# Editing a nanobody against the glucose-specific phosphotransferase IIA component

The starting design is a nanobody that sits against the glucose-specific phosphotransferase enzyme IIA component from Bacillota, mainly through its CDR2 and CDR3 loops.

Target sequence: MFKGLFGKKEKNNKLYAPLKGEAVLLENIEDPMFSQKILGDGIAIEPSEGKVYSPADGTVSMIADTLHAIGISTPDGLELLIHIGMDTVALKGEGYTPKVKAGDSVKKGDLLMEFDMDFIKGKGYSCVTPMIVTNMDDIKGVTPHAGAAVPGETVVVEYEK

Starting nanobody, numbered sequentially: QVQLVESGGGLVQPGGSLRLSCAASGFTLSKSLMTWVRQAPGKGPEWIAVIFRKKPYIRTDSTKGRFTISRDNAKNTLYLQMTSLKPEDTALYYCAKIDLFDDKFDYRGPGTQVTVSS

Predicted complex (target, then binder):
Amino acid sequence: MFKGLFGKKEKNNKLYAPLKGEAVLLENIEDPMFSQKILGDGIAIEPSEGKVYSPADGTVSMIADTLHAIGISTPDGLELLIHIGMDTVALKGEGYTPKVKAGDSVKKGDLLMEFDMDFIKGKGYSCVTPMIVTNMDDIKGVTPHAGAAVPGETVVVEYEK
Amino acid sequence: QVQLVESGGGLVQPGGSLRLSCAASGFTLSKSLMTWVRQAPGKGPEWIAVIFRKKPYIRTDSTKGRFTISRDNAKNTLYLQMTSLKPEDTALYYCAKIDLFDDKFDYRGPGTQVTVSS
């Protein structure tokens, strides 16, 4: 009995900051599609630099044709959306440079995307970047952690399966 | 083949109710981002409600408390329940599937007319 309990490894149910900057709660950002958690629950980053890193080990499930959004599938079945900026689909890929493609395996902290913050802000768009668990009905919930965010180091979301 | 077909519109007096239906074929509603949009003559389209998985949301303040979006997964059918209808609700109502990543209508139906007139 105790061998069975000790033989069950604790799962790493943690998502690390995908951007350097300030992690903020979704309910505090302006876009209701994210702040009302319509697309799922998670956290947003107010970025200080234009680089997006993988929040976990996984597979790149999707890169939007307009390059502003990245999907990540984790081995334990999370489906993540990283939406880079607000209303940025309208830029039609301008300002974004992908570093991976759909189907690629990634590890926590791998560089996924570079984006030109000055260009995007100069066009009148916010760079605030939600990271969303879109398949919330497959898990019990998430716990977001606001504050300073360092990619690959800061846990910004913990989840329960 | 993906299809969306709306029904349930018509002429109704102010204060009345209607339930609009959107029958979907060729894809599964339950994992899709679905919306109801209305367009009155001479006006731009107005996104009034969305549903994704288990999260319904009424987008417009003028319809909150009066309109409800829902889905019947067994019938693969989306609904818009409308109550306390007003003349300003007169519009063509259509449902659409939105691409989660690109925020564009993948598919839309031809719509059903709602006319609220005394």
């Amino acid at each position: 009995m105790f061998k069975g309990l000790f033989g069950k490894k604790e799962k790493n149910n943690k998502l690390y900051a995908p951007l350097k900057g300030e992690a903020v709660l979704l309910e505090n950002i302006e876009d209701p599609m994210f702040s009302q958690k319509i697309l799922g629950d998670g956290i947003a980053i107010e970025p200080s630099e234009g680089k997006v890193y993988s929040p976990a080990d996984g597979t790149v499930s999707m890169i939007a044709d307009t390059l502003h959004a990245i999907g990540i599938s984790t081995p334990d079945g999370l489906e993540l959306l990283i939406h880079i900026g607000m209303d940025t689909v309208a830029l039609k890929g301008e300002g974004y440079t992908p570093k991976v493609k759909a189907g690629d395996s990634v590890k926590k902290g791998d560089l996924l995307m570079e984006f030109d913050m000055d260009f995007i802000k100069g066009k009148g768009y916010s760079c605030v970047t939600p990271m969303i668990v879109t398949n919330m009905d497959d898990i019990k919930g998430v716990t977001p952690h606001a504050g300073a965010a360092v990619p690959g180091e800061t846990v910004v979301v913990e989840y329960e399966k | 083949q993906v299809q969306l077909v709306e029904s349930g519109g018509g002429l109704v007096q102010p204060g009345g109710s209607l339930r609009l239906s959107c029958a979907a074929s060729g894809f599964t509603l339950s994992k899709s981002l679905m919306t109801w949009v209305r367009q009155a003559p001479g006006k731009g389209p107005e996104w009034i409600a969305v549903i994704f998985r288990k999260k319904p949301y009424i987008r417009t303040d003028s319809t909150k408390g009066r309109f409800t979006i829902s889905r019947d997964n067994a019938k693969n059918t989306l609904y818009l329940q409308m109550t306390s209808l007003k003349p300003e609700d007169t519009a063509l109502y259509y449902c659409a599937k939105i691409d989660l990543f690109d925020d564009k209508f993948d598919y839309r139906g031809p719509g059903t007319q709602v006319t609220v007139s005394s």

The binder's L33, V50, F52, K55 and Y57 cover a largely hydrophobic target patch around P32, M33, I38 and L39, while its R53 forms a salt bridge with target D137. In CDR3, F101 rests on target strands bearing M62, A69 and L81. All structures, and all gains and losses in binding, are computed estimates rather than measurements.

Each round edits the incumbent, the best binder so far.

## Round 1: F to E at position 52

The binder's F52 touches target I38, L39 and T134. With glutamate here, predicted affinity is far lower. The variant cannot be placed reliably, but a charge probably suits this greasy surface poorly.

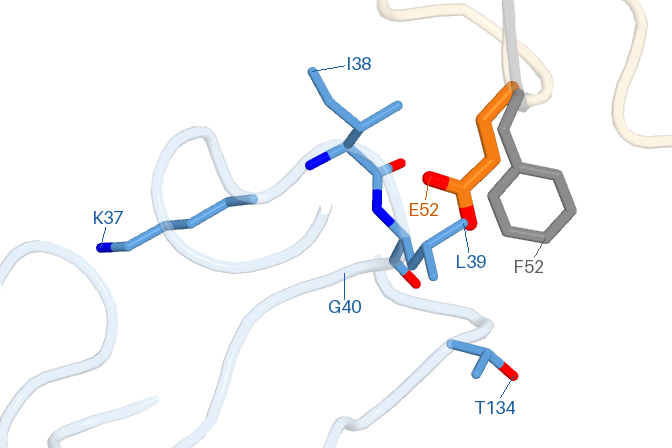
F (gray) to E (orange) at position 52, overlaid on the earlier pose, with target I38, L39 and T134 in blue. Dashes in these pictures mark polar contacts in a single prediction; the discussion ignores those that don't recur across predictions.

## Round 2: Y to H at position 57, D to E at position 102

The binder's Y57 lies against target P32, Q36 and I38, while its D102 hydrogen-bonds to target T66 near the like-charged D65. The pair of edits is predicted to weaken binding. No dependable pose emerges, and their effects cannot be separated.

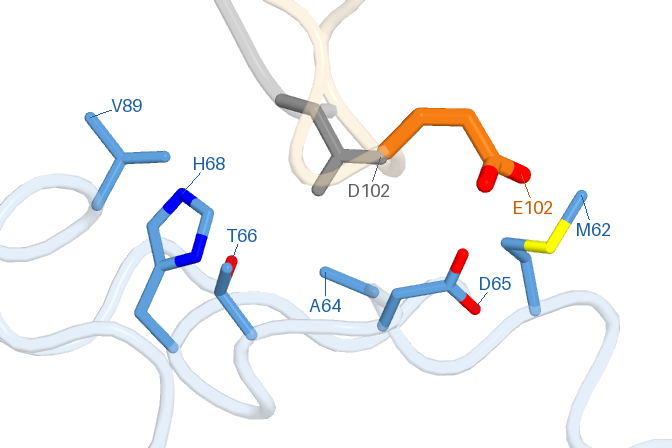
D to E at position 102, with target D65, T66 and H68.

## Round 3: D to S at position 99

The binder's D99 has no steady target contact. Serine is predicted to be advantageous and is carried forward. It makes no steady contact either, so the contacts leave the gain unexplained.

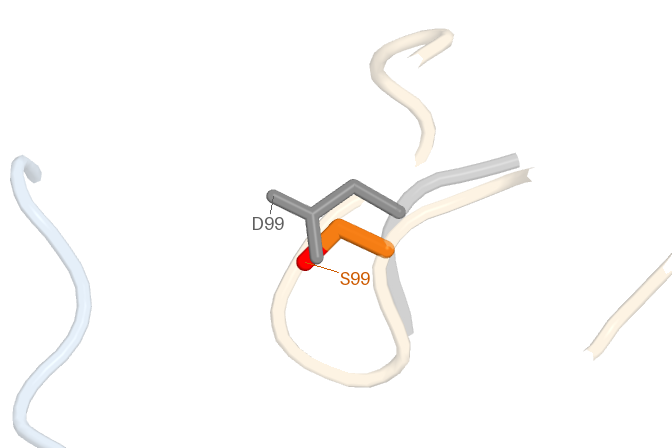
D to S at position 99, with no target residue close enough to draw.

## Round 4: L to M at position 33

In CDR1, L33 rests against target L39. Methionine is predicted to be very damaging. It still reaches L39, but binder V50 loses target M33, suggesting that the longer chain disturbs neighbouring packing.

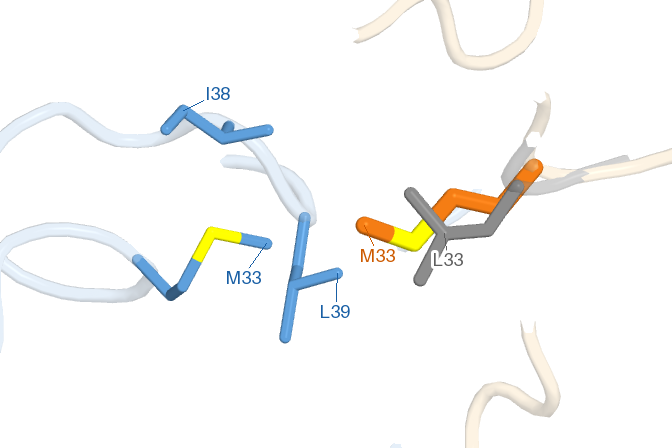
L to M at position 33, with target M33, I38 and L39.

## Round 5: F to Y at position 101

The incumbent's F101 covers target M62, A64, A69, I70, G71 and L81. Adding a hydroxyl lowers predicted affinity. Tyrosine keeps the backbone hydrogen bond to target H68 but loses I70 and G71, probably because its polar tip fits this nonpolar site less well.

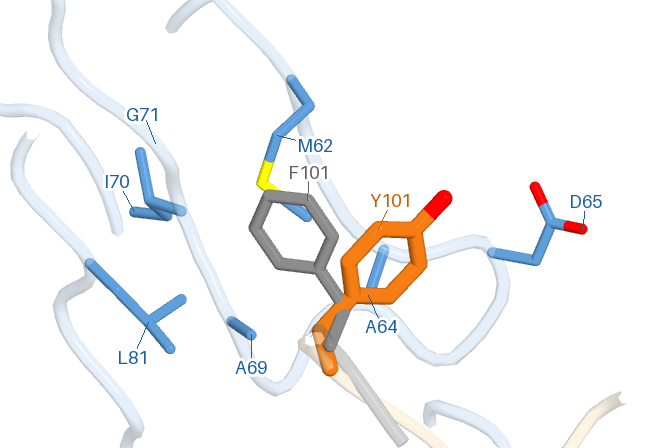
F to Y at position 101, with target M62, I70, G71 and L81.

## Round 6: Y to H at position 57

Histidine, now the only edit, replaces the tyrosine spanning target P32, Q36 and I38. Predicted affinity falls sharply. The smaller, more polar ring hydrogen-bonds to Q36 and retains I38, which apparently cannot compensate for losing P32.

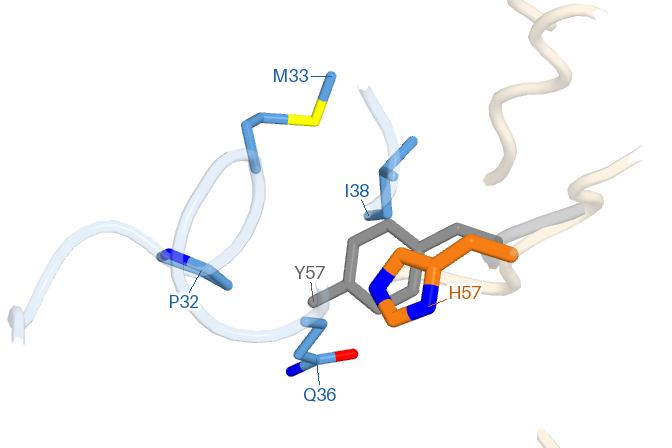
Y to H at position 57, with target P32, Q36 and I38.

## Round 7: Y to L at position 57

Leucine replaces the same ring over target P32, Q36 and I38. This is predicted to weaken binding greatly. The pose is uncertain, but hydrophobicity alone seems insufficient without a broad, flat ring.

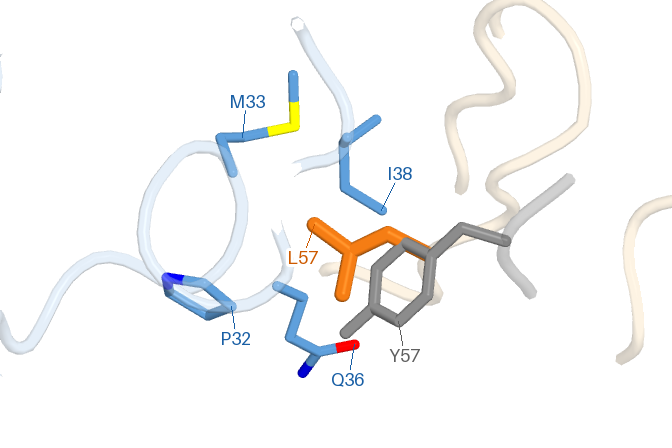
Y to L at position 57, with target P32, Q36 and I38.

## Round 8: F to Y at position 52, Y to E at 57, D to N at 102, K to E at 104

The incumbent's F52 meets target L39 and T134, and its Y57 covers the P32 patch. Its D102 grazes target T66, H68 and V89, and its K104 grazes D65. Together the edits are predicted to be very damaging. No reliable pose identifies the cause, though losing the ring at 57 is plausible.

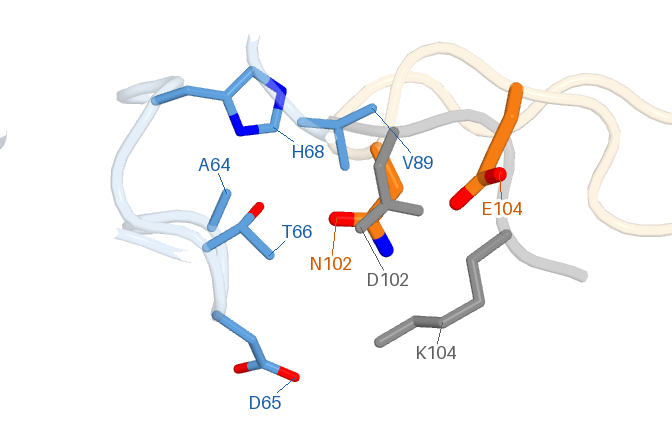
D to N at position 102 and K to E at 104, with target D65, T66 and H68.

## Round 9: F to Y at position 52, K to D at 54, P to A at 56, Y to E at 57

Alongside those same two rings, binder K54 touches target D137, while binder P56 has no steady partner. Predicted affinity is much lower after these edits. The new Y52 hydrogen-bonds to the target's T134 backbone, but binder E57, D54 and V50 lose target P32, D137 and M33 respectively. Lost packing and an acid near D137 may outweigh the added bond.

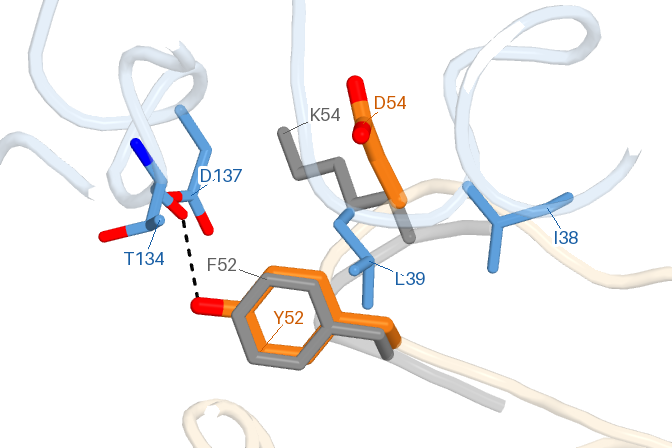
F to Y at position 52 and K to D at 54, with target L39, T134 and D137.

## Round 10: F to Y at position 52, Y to F at 57, L to I at 100, D to E at 103

The rings facing target T134 and P32 trade identities. Binder L100 only brushes target L39 and L81, and binder D103 lacks steady contacts. The combination is predicted to strengthen binding and becomes the incumbent.

The binder's Y52 adds the hydrogen bond to the target's T134 backbone, and its F57 preserves the tyrosine's contacts. Binder I100 settles against target L39 and T134, while binder E103 remains unengaged and F101 loses target A64. Adding a bond and packing while keeping both rings may explain the gain, though no edit is isolated.

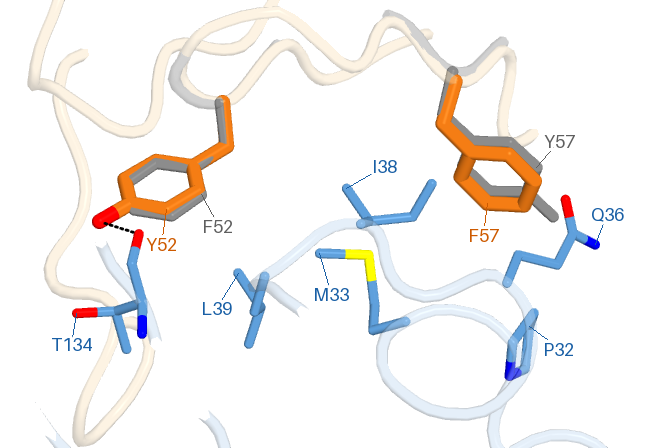
Y to F at position 57 and F to Y at 52, with target P32, I38, L39 and T134.

## Round 11: K to M at position 55, F to T at position 57

Both original residues touch target I38, and the ring also covers P32 and Q36. The edits are predicted to weaken binding severely. Threonine retains only I38, methionine makes glancing contacts, and binder V50 shifts from target M33 to I38. Uncovering the patch is a likely cause.

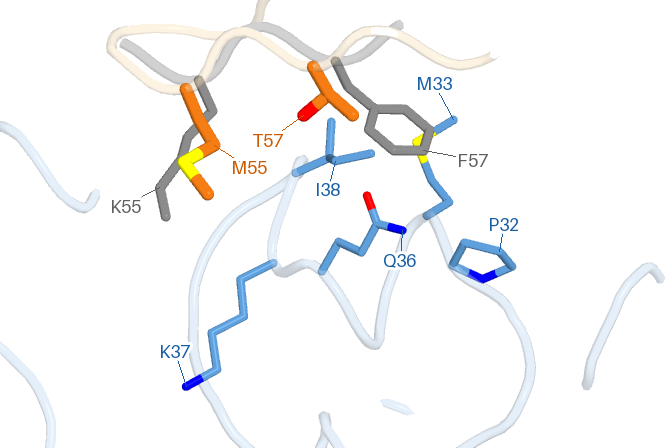
F to T at position 57 and K to M at 55, with target P32, Q36 and I38.

## Round 12: Y to F at position 52, F to K at 57, I to L at 100, F to L at 105

Binder Y52 and I100 share target L39 and T134, binder F57 covers the P32 patch, and binder F105 has no steady partner. Predicted affinity drops steeply with these replacements. The pose is unresolved; undoing two retained edits and putting a charge at 57 could both contribute.

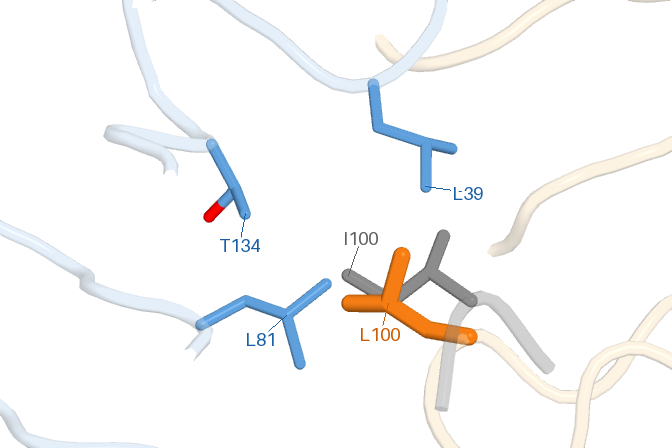
I to L at position 100, with target L39, L81 and T134.

## Round 13: T to S at position 28, D to N at position 102

Binder T28 has no steady contact, and binder D102 skims target T66, H68 and V89. Predicted affinity is higher, and both edits are kept.

The binder's S28 remains unengaged, but its N102 lies against target D65 and hydrogen-bonds to that residue's backbone. Binder E103 now hydrogen-bonds to target H68 and H83 and touches V89. In exchange, binder I100 loses target T134, and binder F101 loses its bond to H68. Removing a negative charge near D65 plausibly lets the loop resettle, although serine may contribute.

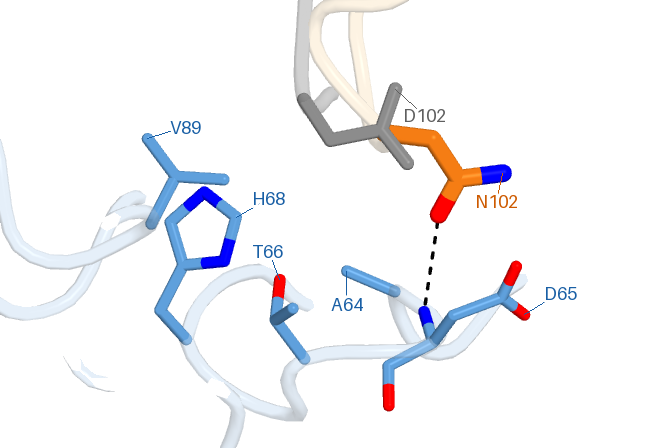
D to N at position 102, with target D65, H68 and V89.

## Round 14: N to R at position 102, E to L at position 103

These binder positions engage target D65, H68, H83 and V89. Replacing both is predicted to be highly damaging. Arginine forms a salt bridge with D65 and leucine finds target F34, but the original pair's hydrogen bonds vanish, as does that of binder Y52. Those losses probably outweigh the contacts gained.

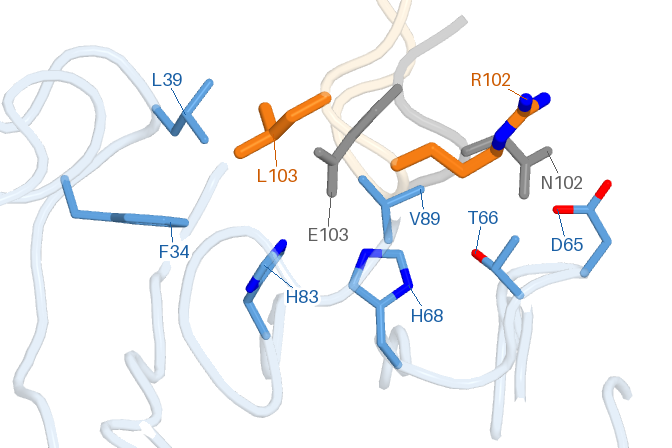
N to R at position 102 and E to L at 103, with target F34, D65, H68 and H83.

## Round 15: K to L at position 54

The binder's K54 leans on target D137. Leucine is predicted to weaken binding. It makes no steady contact, suggesting that a long, positive side chain better suits this acidic neighbour.

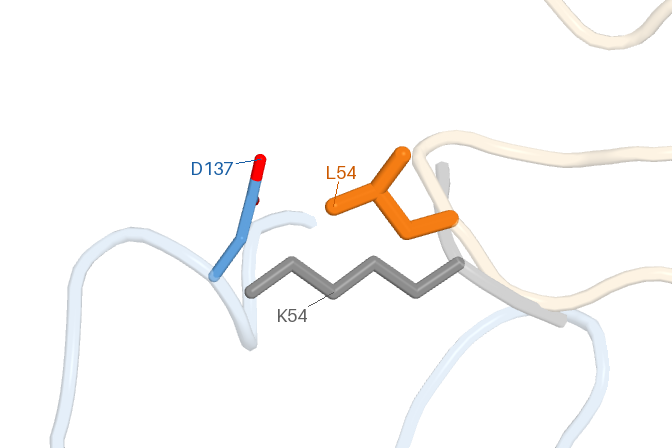
K to L at position 54, with target D137.

## Round 16: Y to T at position 52, K to R at 54, I to W at 100, E to T at 103

Between them, the original residues touch target L39, T134, D137, H68, H83 and V89. The variant's predicted affinity is far lower. It has no trustworthy pose, so lost hydrogen bonds and crowding by tryptophan remain only possible explanations.

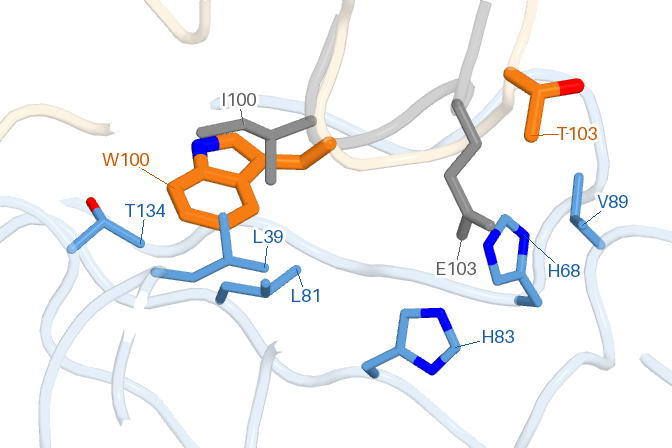
E to T at position 103 and I to W at 100, overlaid on the earlier pose, with target L39, H68 and H83.

## The final design and what the target favors

The best design comes from round 13, with far higher predicted affinity than the start. It carries the new residues S28, Y52, F57, S99, I100, N102 and E103.

Final sequence: QVQLVESGGGLVQPGGSLRLSCAASGFSLSKSLMTWVRQAPGKGPEWIAVIYRKKPFIRTDSTKGRFTISRDNAKNTLYLQMTSLKPEDTALYYCAKISIFNEKFDYRGPGTQVTVSS

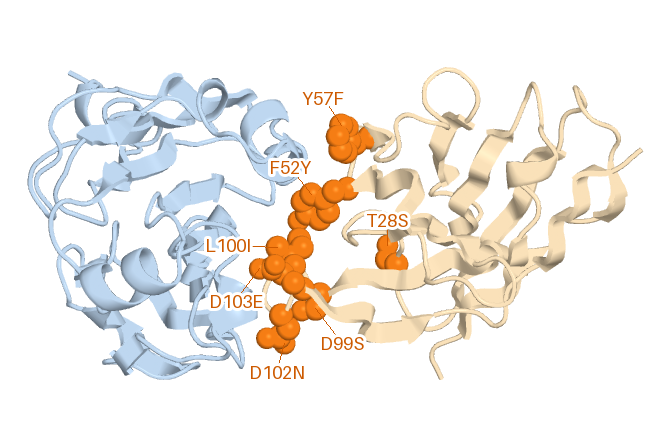
The final complex, with the target pale blue, the binder pale orange and changed side chains as orange spheres.

The predictions favor an interface built on aromatic binder residues: phenylalanine or tyrosine at 57 over target P32, Q36 and I38, tyrosine at 52 beside target L39 and T134, and phenylalanine at 101 against the target's strands. Branched hydrophobic residues, the binder's L33 and I100, complete the packing around target L39.

Around this core, they favor the binder's positive R53 and K54 near target D137, its neutral N102 beside target D65, and its E103 reaching target H68 and H83. Serine is preferred to aspartate at 99. Support for the choices at 52, 100, 102 and 103 comes from combined edits, and position 53 is never varied.

The predictions disfavor a negative charge at binder position 52, methionine at 33, leucine at 54, tyrosine at 101, and smaller or nonaromatic side chains at 57. They also caution against gaining a salt bridge at the expense of existing hydrogen bonds.